# Mutating a nanobody against a bacterial GTP-binding protein

The target is a GTP-binding protein from the Terrabacteria group, possibly a single domain of it.

Target sequence: SMQYTFTTAIDRQLFYQFIMRLPDSVLRLKGFVTFRDLPEVTYEFQYAMGLPEYGIIDKEVPLTIVIIGESLDTNRLRNQLDMIQFT

Starting nanobody sequence: QVQLVESGGRLVQTGGSLRLSCAASGDTFSIYFMGWFRQAPGKEREFVAAINWSDGDTYYADSVAGRFTISRDNAKNTVALQMNSLKPEDTAIYYCAARLKYPDGEKENYWGQGTQVTVSS

Co-folded model of the target and the binder:
């Protein structure tokens, strides 16, 4: 597995692209993000079996996601997440 | 530090094509990403496209996906943006950008001066 923490709110469309393009080696993703277009709201994201789901939560939590899978290319995944923070 | 110089912006007709280029100089070994952003009058700067300098992975805004192609030439430290099927809403100043990553993990962004692209009907 790997863990990644965002330091700020991020671009919603780029994050959705990342989710929609996750390789088959990723079995589960879960965590919390805040989007730049609605920075006061924290989303809880879950991905399993190729299906993303999300909800809104009321509390301040670290903006951390955990990616769980088999034979993960963690360098490539980290580069993709770093790209989201670039914008 | 890097210096970024864009070129290629001009007036083009709707449906036309245009290729932008950006040359990087200076601390080019630290380049992590290069890409393009744009800003139309009265609007916020928006992301267009980027490429990871080491692995070549590309990223595109939804508004340009399928029409624009970013590419790199690592030997010349240049990045290019091939823009096809241009629309009036693509009219903007296009900025080259680079994100550097240093050995201590510190990251910095650098910007070019911009090049004007105008798409007429």
């Amino acid at each position: 597995s790997m863990q990644y923490t965002f330091t700020t709110a991020i671009d919603r469309q780029l994050f959705y692209q990342f989710i929609m393009r996750l390789p088959d080696s990723v079995l589960r993703l879960k965590g919390f993000v805040t989007f730049r277009d609605l920075p006061e709201v924290t989303y809880e994201f879950q991905y399993a079996m190729g299906l993303p789901e999300y909800g809104i939560i009321d509390k301040e939590v670290p903006l951390t996601i955990v990616i769980i899978g088999e034979s993960l290319d963690t360098n490539r995944l980290r580069n993709q997440l770093d790209m989201i923070q670039f914008t | 530090q890097v210096q970024l110089v864009e070129s290629g912006g001009r007036l083009v007709q709707t449906g036309g094509s245009l290729r932008l280029s950006c040359a990087a100089s200076g601390d080019t070994f630290s380049i992590y990403f290069m890409g393009w952003f744009r800003q139309a009058p009265g609007k916020e700067r928006e992301f267009v496209a980027a490429i990871n300098w080491s692995d070549g992975d590309t990223y595109y805004a939804d508004s340009v996906a399928g029409r624009f192609t970013i590419s790199r030439d690592n030997a010349k430290n240049t990045v290019a943006l091939q823009m096809n099927s241009l629309k009036p809403e693509d009219t903007a100043i296009y900025y080259c950008a680079a994100r550097l990553k240093y050995p201590d993990g510190e990251k910095e962004n650098y910007w070019g001066q911009g090049t004007q692209v105008t798409v007429s009907s």

All structures and changes in binding described here come from computation, not experiment.

## Trial 1: K101L

Lys101, in the nanobody's CDR3 (numbering runs sequentially along each chain), only grazes target Asp82. Replacing it with leucine has a negative predicted effect, so the starting sequence remains the working design. The mutant cannot be placed reliably on the target. Losing a positive charge near an aspartate may be the cost.

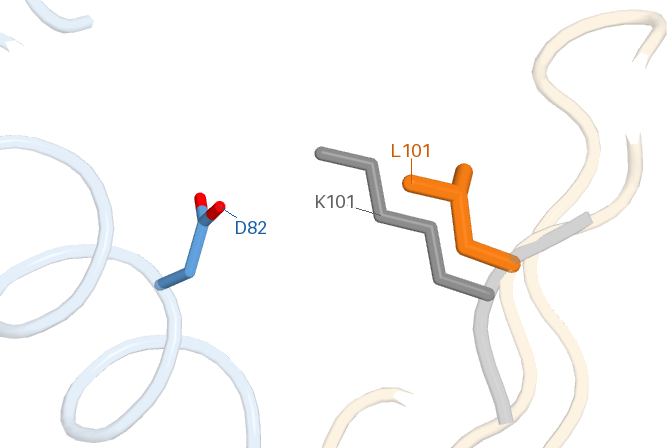
K101L beside target Asp82, with the old side chain in gray, the new one in orange and the target in blue. Only one of the repeated predictions is pictured each time, with dashes for its possible hydrogen bonds; the text counts only contacts that most of the models share.

## Trial 2: Y32R and D57L

Tyr32 in CDR1 hydrogen-bonds to target Asn79 and Asp82, while Asp57 in CDR2 forms a salt bridge with target Arg76. With arginine and leucine in their places, predicted affinity decreases, and the pair is dropped. No dependable pose emerges. Leucine cannot keep the salt bridge, but either mutation could be responsible.

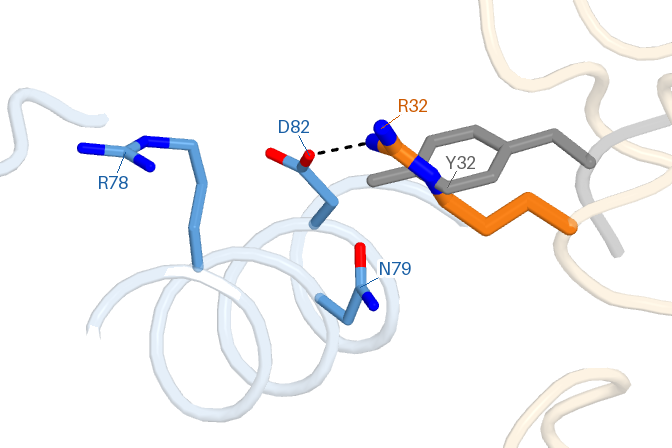
Y32R with target Arg78, Asn79 and Asp82.

## Trial 3: A50L and D55S

In CDR2, Ala50 rests against target Met83 and Phe86, and Asp55 lightly brushes target Asn79. The combination is predicted to be very harmful and is not kept. The binding geometry is uncertain. Leucine may be too large for the space alanine occupies, though its effect cannot be separated from the serine's.

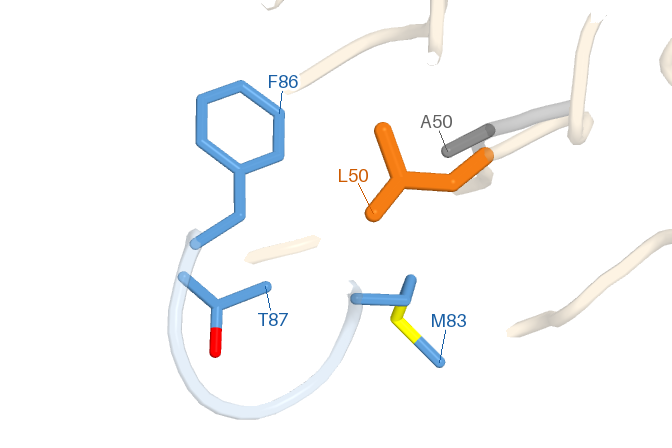
A50L with target Met83, Phe86 and Thr87.

## Trial 4: D55G and A98Q

Both nanobody residues make marginal contacts, Asp55 with target Asn79 and CDR3's Ala98 with target Phe86. The predicted effect is strongly negative, and the working design stands. Without a credible pose the cause is open: glycine could loosen CDR2, or glutamine could crowd the target's aromatic ring.

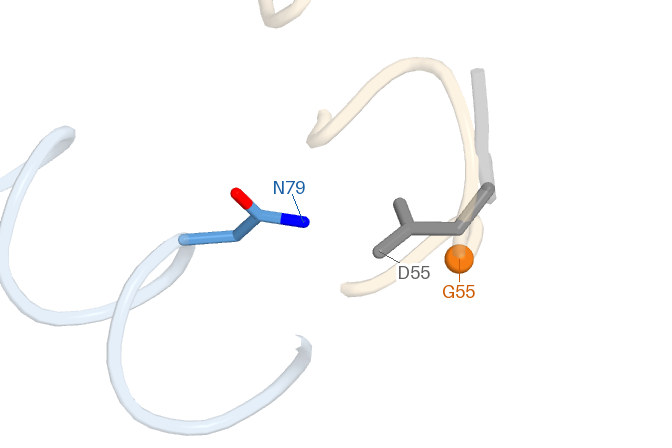
D55G near target Asn79.

## Trial 5: F33E

Phe33 in CDR1 lies against target Asp82, Met83 and Phe86, where a helix gives way to the end of the chain. With glutamate here, predicted affinity decreases sharply, so phenylalanine stays. The mutant has no reliable placement. A carboxylate probably suits neither the two hydrophobic neighbors nor the like-charged aspartate.

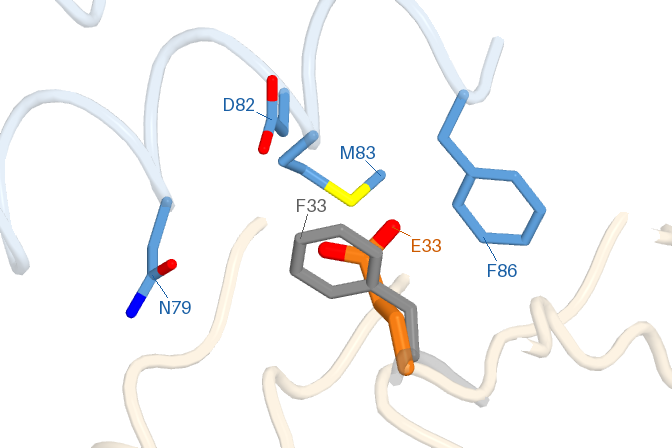
F33E laid onto the working design's pose, with target Asn79, Asp82, Met83 and Phe86.

## Trial 6: F33W

The same phenylalanine, touching target Asp82, Met83 and Phe86, now becomes tryptophan. This is predicted to be very harmful and is discarded. No trustworthy contacts can be read from the model. Since tryptophan is also aromatic, its greater bulk or different shape is the likely problem.

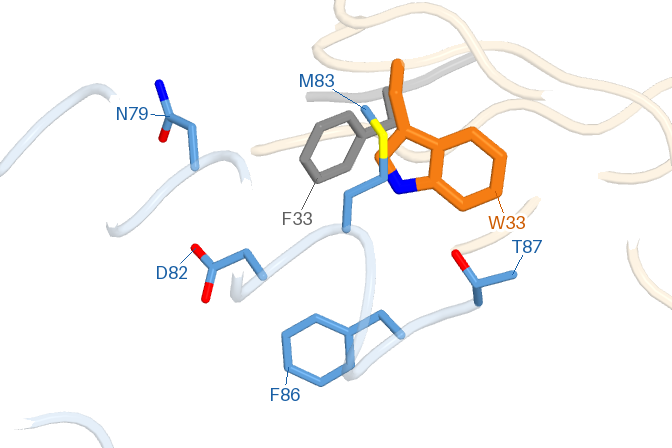
F33W among target Asn79, Asp82, Met83, Phe86 and Thr87.

## Trial 7: Y32E

Glutamate replaces nanobody Tyr32, which leans on target Asp82 and hydrogen-bonds to both it and Asn79. The predicted effect is negative, and tyrosine is retained. The pose is unresolved, but trading a ring for a negative charge beside an aspartate plausibly removes packing and adds repulsion.

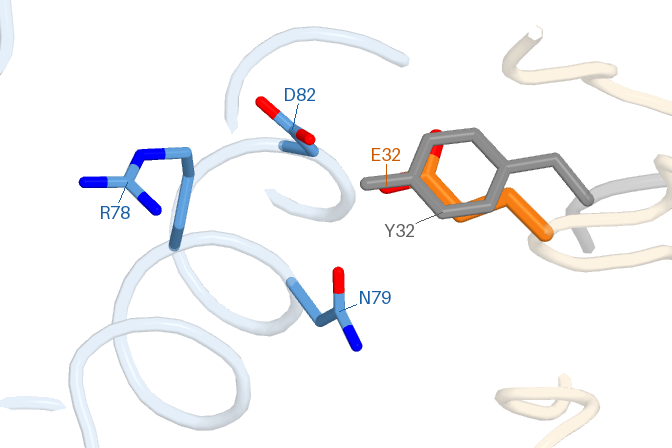
Y32E beside target Arg78, Asn79 and Asp82.

## Trial 8: Y32T

Nanobody Tyr32, the hydrogen-bond partner of target Asn79 and Asp82, changes to threonine. Predicted affinity decreases greatly, and the mutation is set aside. There is no convincing bound arrangement. Threonine has a hydroxyl too, which suggests that tyrosine's reach and ring matter beyond that group alone.

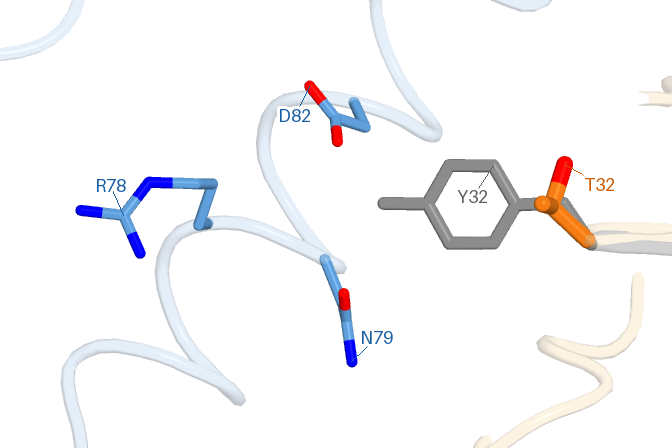
Y32T superimposed on the working design's pose, with target Arg78, Asn79 and Asp82.

## Trial 9: D55Y

Asp55 in CDR2, which hardly reaches target Asn79, becomes tyrosine. Predicted affinity increases greatly, and D55Y enters the working design.

Tyr55 lies against target Asn75 and Arg76. Nearby, nanobody Asn52 gains contact with target Asn79 and Met83, and nanobody Asp57 adds a hydrogen bond to target Gln80. In exchange, nanobody Tyr32 loses its hydrogen bond to target Asn79, and nanobody Phe47 and Ala50 no longer pack against target Met83. The ring probably helps by covering a stretch of helix that the short aspartate leaves unused.

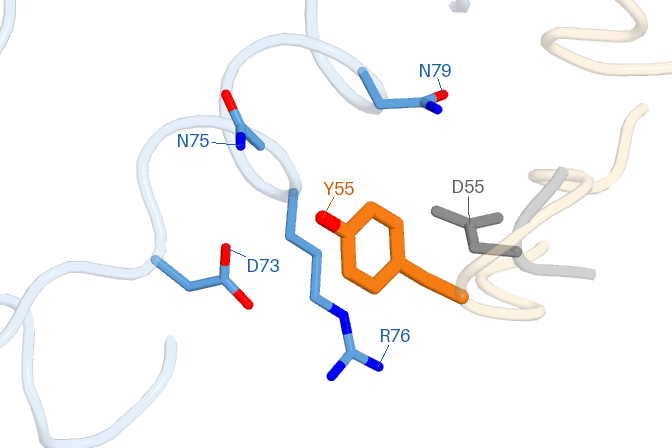
D55Y with target Asp73, Asn75, Arg76 and Asn79.

## Trial 10: D57G and Y59S

In CDR2, Asp57 pairs with target Arg76 and hydrogen-bonds to target Gln80. Its neighbor Tyr59 spreads across target Leu14, Gln17, Phe18, Gln80, Met83 and Ile84. Shrinking both has a strongly negative predicted effect, and neither mutation is kept. The complex cannot be modelled with confidence, perhaps because a salt bridge and a broad packing surface disappear together.

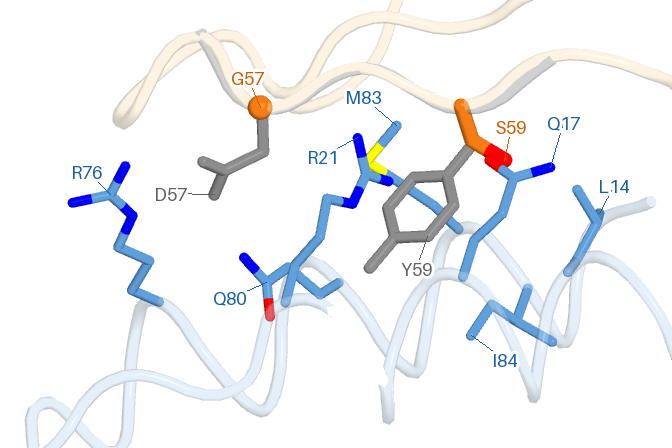
Y59S and D57G laid onto the working design's pose, with target residues including Leu14, Arg76, Gln80 and Met83.

## Trial 11: F33I

Isoleucine replaces nanobody Phe33 against target Asp82, Met83 and Phe86. The mutation is predicted to be helpful and joins D55Y in the working design.

Ile33 keeps the same partners. Elsewhere, nanobody Asn52, Asp62 and Trp111 lose packing with target Asn79, Gln13 and Phe86, respectively, so the contacts do not explain the gain. Taken with the glutamate and tryptophan trials, the result suggests that a compact hydrophobic side chain fits this patch best.

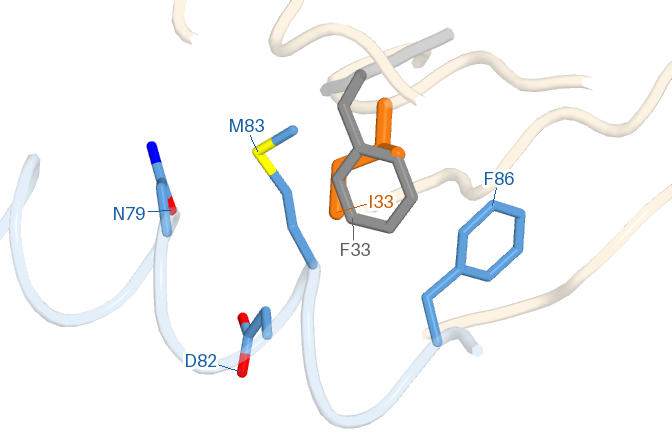
F33I with target Asn79, Asp82, Met83 and Phe86.

## Trial 12: Y32I and D57I

Nanobody Tyr32 touches target Asn79 and hydrogen-bonds to target Asp82, while nanobody Asp57 engages target Arg76 and Gln80. When both become isoleucine, predicted affinity decreases steeply, leaving the working design unchanged. No reliable pose is found. Isoleucine's side chain can form neither hydrogen bonds nor salt bridges, which could matter at either site.

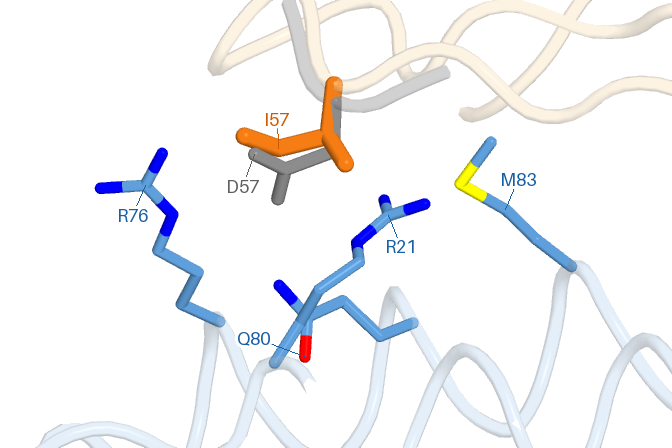
D57I overlaid on the working design's pose, with target Arg21, Arg76, Gln80 and Met83.

## Trial 13: Y59N and K107Y

Tyr59 in CDR2 currently contacts target Leu14, Gln17, Phe18, Arg21, Gln80 and Met83, and Lys107 in CDR3 forms a salt bridge with target Asp82. The predicted effect of the pair is positive, and both mutations are carried forward.

Asn59 has a smaller footprint, on target Leu14 and Met83, and Tyr107 hydrogen-bonds to target Asp82. Target Asn79 regains its hydrogen bond with nanobody Tyr32 and its packing with nanobody Asn52. Target Phe86 gains contact with nanobody Ala50 while losing nanobody Ala97 and Asn109. The interface may be settling more comfortably along the helix, but neither mutation can be credited alone.

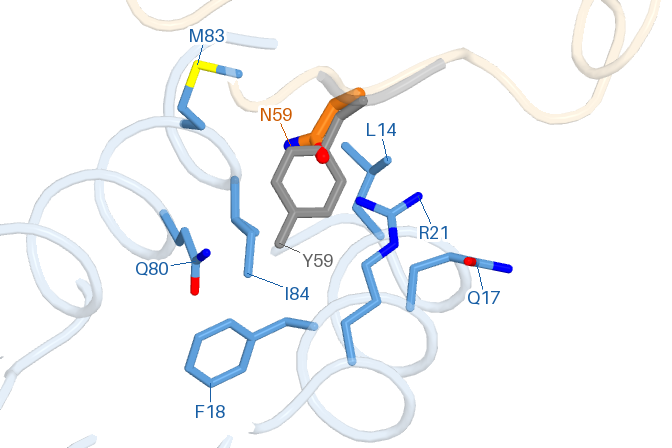
Y59N with target Leu14, Gln17, Phe18, Arg21, Gln80, Met83 and Ile84.

## Trial 14: T58Y and R99T

Thr58 in CDR2 makes a backbone hydrogen bond to target Arg21, and Arg99 in CDR3 lies against target Phe86. Together these mutations are predicted to be harmful, and they are dropped.

Tyr58 only skims target Arg21 and Met83, while Thr99 still meets target Phe86. Nanobody Ala50 and Asn52 lose their packing with target Phe86 and Met83, respectively. The missing backbone bond and looser packing suggest a shift in CDR2, which either mutation might cause.

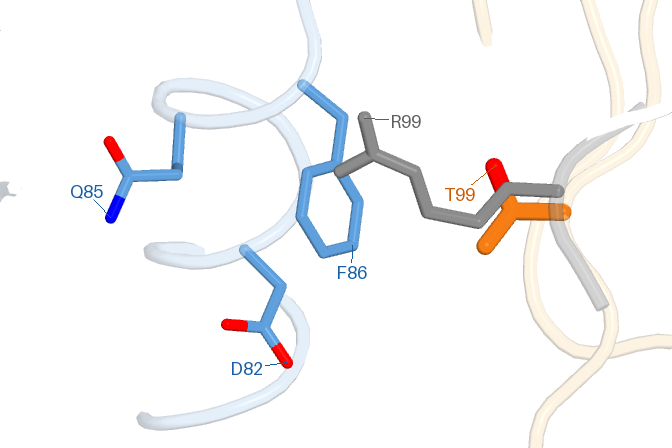
R99T near target Asp82, Gln85 and Phe86.

## Trial 15: Y32N and Y107N

Nanobody Tyr32 and Tyr107 both hydrogen-bond to target Asp82, and Tyr32 also bonds to target Asn79. With asparagine at both positions, predicted affinity decreases, so the tyrosines stay.

Asn32 scarcely reaches those target residues, and Asn107 makes no consistent contact. Nanobody Lys101 picks up a salt bridge to target Asp82, apparently without making up the loss. Asparagine is polar but probably too short to span these gaps.

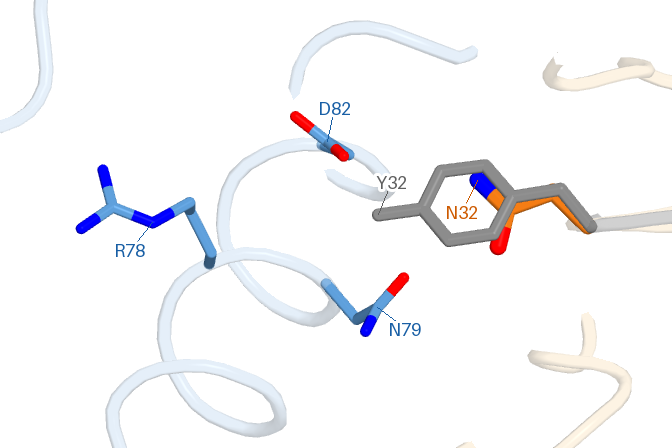
Y32N with target Arg78, Asn79 and Asp82.

## Trial 16: I51R

Ile51 in CDR2 has only a glancing contact with target Met83. Arginine here has a negative predicted effect and is not adopted. Arg51 touches the same methionine just as faintly, so the contacts offer no explanation. The isoleucine may instead support the loop from within the nanobody.

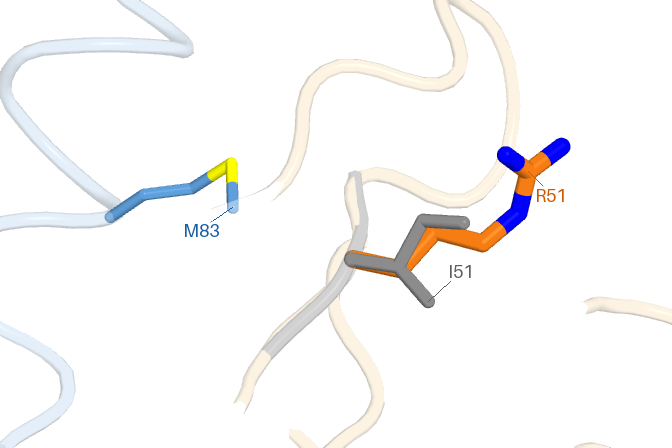
I51R near target Met83.

## Trial 17: Y32T and N59V

Nanobody Tyr32 packs against and hydrogen-bonds to target Asn79 and Asp82, while nanobody Asn59 sits against target Leu14 and Met83. The pair is predicted to be very harmful, and the working design is kept.

Thr32 has no stable contact with the target, and Val59 retains only target Met83. Nanobody Asp57 stops packing against target Gln80, and nanobody Thr58 loses its backbone bond to target Arg21. Y32T alone has a strongly negative predicted effect in trial 8, so it probably contributes here. The valine's share is unknown.

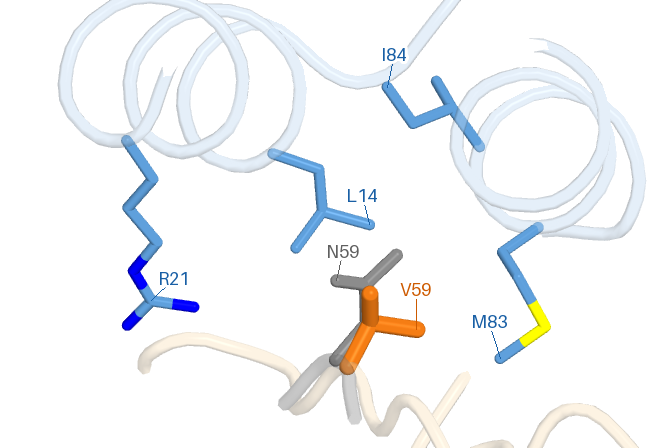
N59V with target Leu14, Arg21, Met83 and Ile84.

## Trial 18: N52F and D57N

Within CDR2, Asn52 nestles against target Asn79 and Met83, and Asp57 holds target Arg76 and Gln80. Predicted affinity decreases sharply with these mutations, and both are discarded. The bound geometry is unclear. Phenylalanine may crowd the helix, and neutral asparagine cannot preserve the salt bridge despite resembling aspartate in shape.

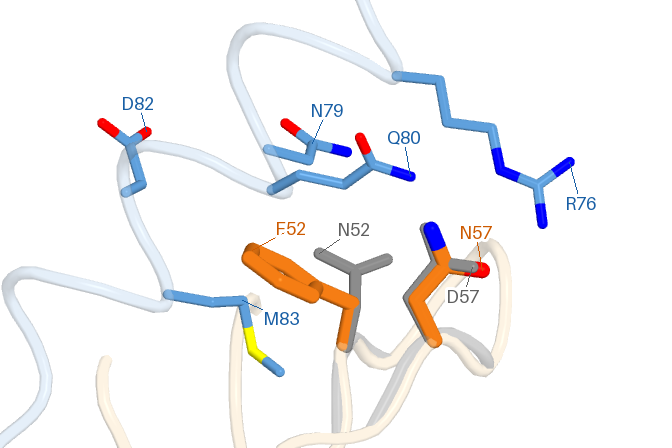
N52F and D57N laid onto the working design's pose, with target Arg76, Asn79, Gln80, Asp82 and Met83.

## Trial 19: I51N and Y55V

Nanobody Ile51 just brushes target Met83, while nanobody Tyr55 covers target Asn75, Arg76 and Asn79. The predicted effect is strongly negative, and neither mutation is retained. No dependable pose results. Valine probably lacks the ring's reach, and a polar residue at position 51 may unsettle CDR2, but the trial does not separate these possibilities.

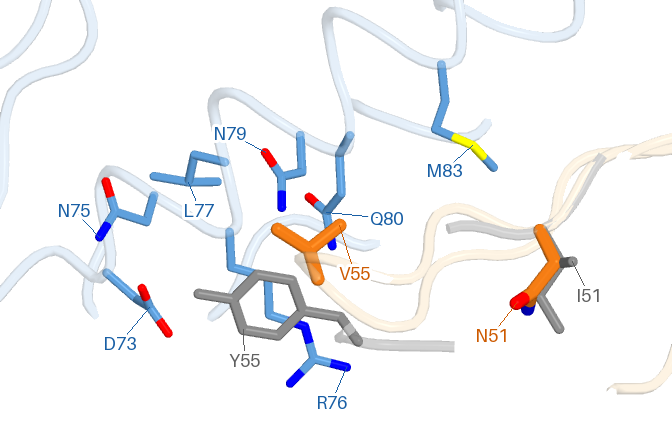
Y55V and I51N superimposed on the working design's pose, with target residues including Asn75, Arg76, Asn79 and Met83.

## The final design

The best design overall is that of trial 13, carrying F33I, D55Y, Y59N and K107Y. Its predicted binding is far better than that of the starting nanobody, and its interface is modelled with confidence.

Final sequence: QVQLVESGGRLVQTGGSLRLSCAASGDTFSIYIMGWFRQAPGKEREFVAAINWSYGDTNYADSVAGRFTISRDNAKNTVALQMNSLKPEDTAIYYCAARLKYPDGEYENYWGQGTQVTVSS

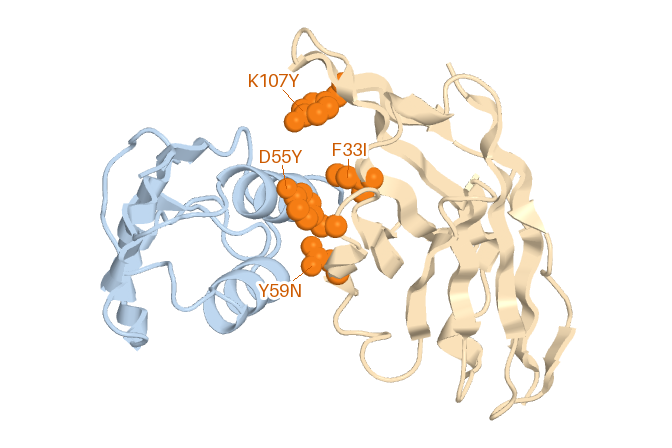
The whole final complex, with the target in pale blue, the nanobody in pale orange and the side chains that differ from the start as orange spheres.

## What this target wants from a binder

The predictions favor a binder that follows the target helix beginning at Asn75 and continues onto Phe86 and Thr87, meeting polar residues first and hydrophobic ones toward the end.

Along the polar stretch, they favor tyrosine at nanobody position 55, covering target Asn75, Arg76 and Asn79. This is the largest predicted gain from a single mutation. Nanobody position 32 also favors tyrosine, long enough to hydrogen-bond to target Asn79 and Asp82. Nanobody Asp57 supplies a negative charge for target Arg76 and a hydrogen bond for target Gln80. Every trial replacing it lowers predicted affinity, although each includes a second mutation.

At target Met83 and Phe86, the predictions favor modestly sized hydrophobic side chains: isoleucine at nanobody position 33 and probably alanine at 50. Nanobody Phe37, Phe47 and Arg99 complete the packing around target Phe86 and Thr87. Nanobody Asn52 against the helix and the backbone bond from nanobody Thr58 to target Arg21 add support. Nanobody Asn59, by target Leu14 and Met83, and Tyr107, by target Asp82, are favored as a pair.

The predictions argue against glutamate or tryptophan at nanobody position 33, short or acidic replacements for Tyr32, arginine at 51 and leucine at 101. The last two show that a residue with very little target contact is not necessarily free to change.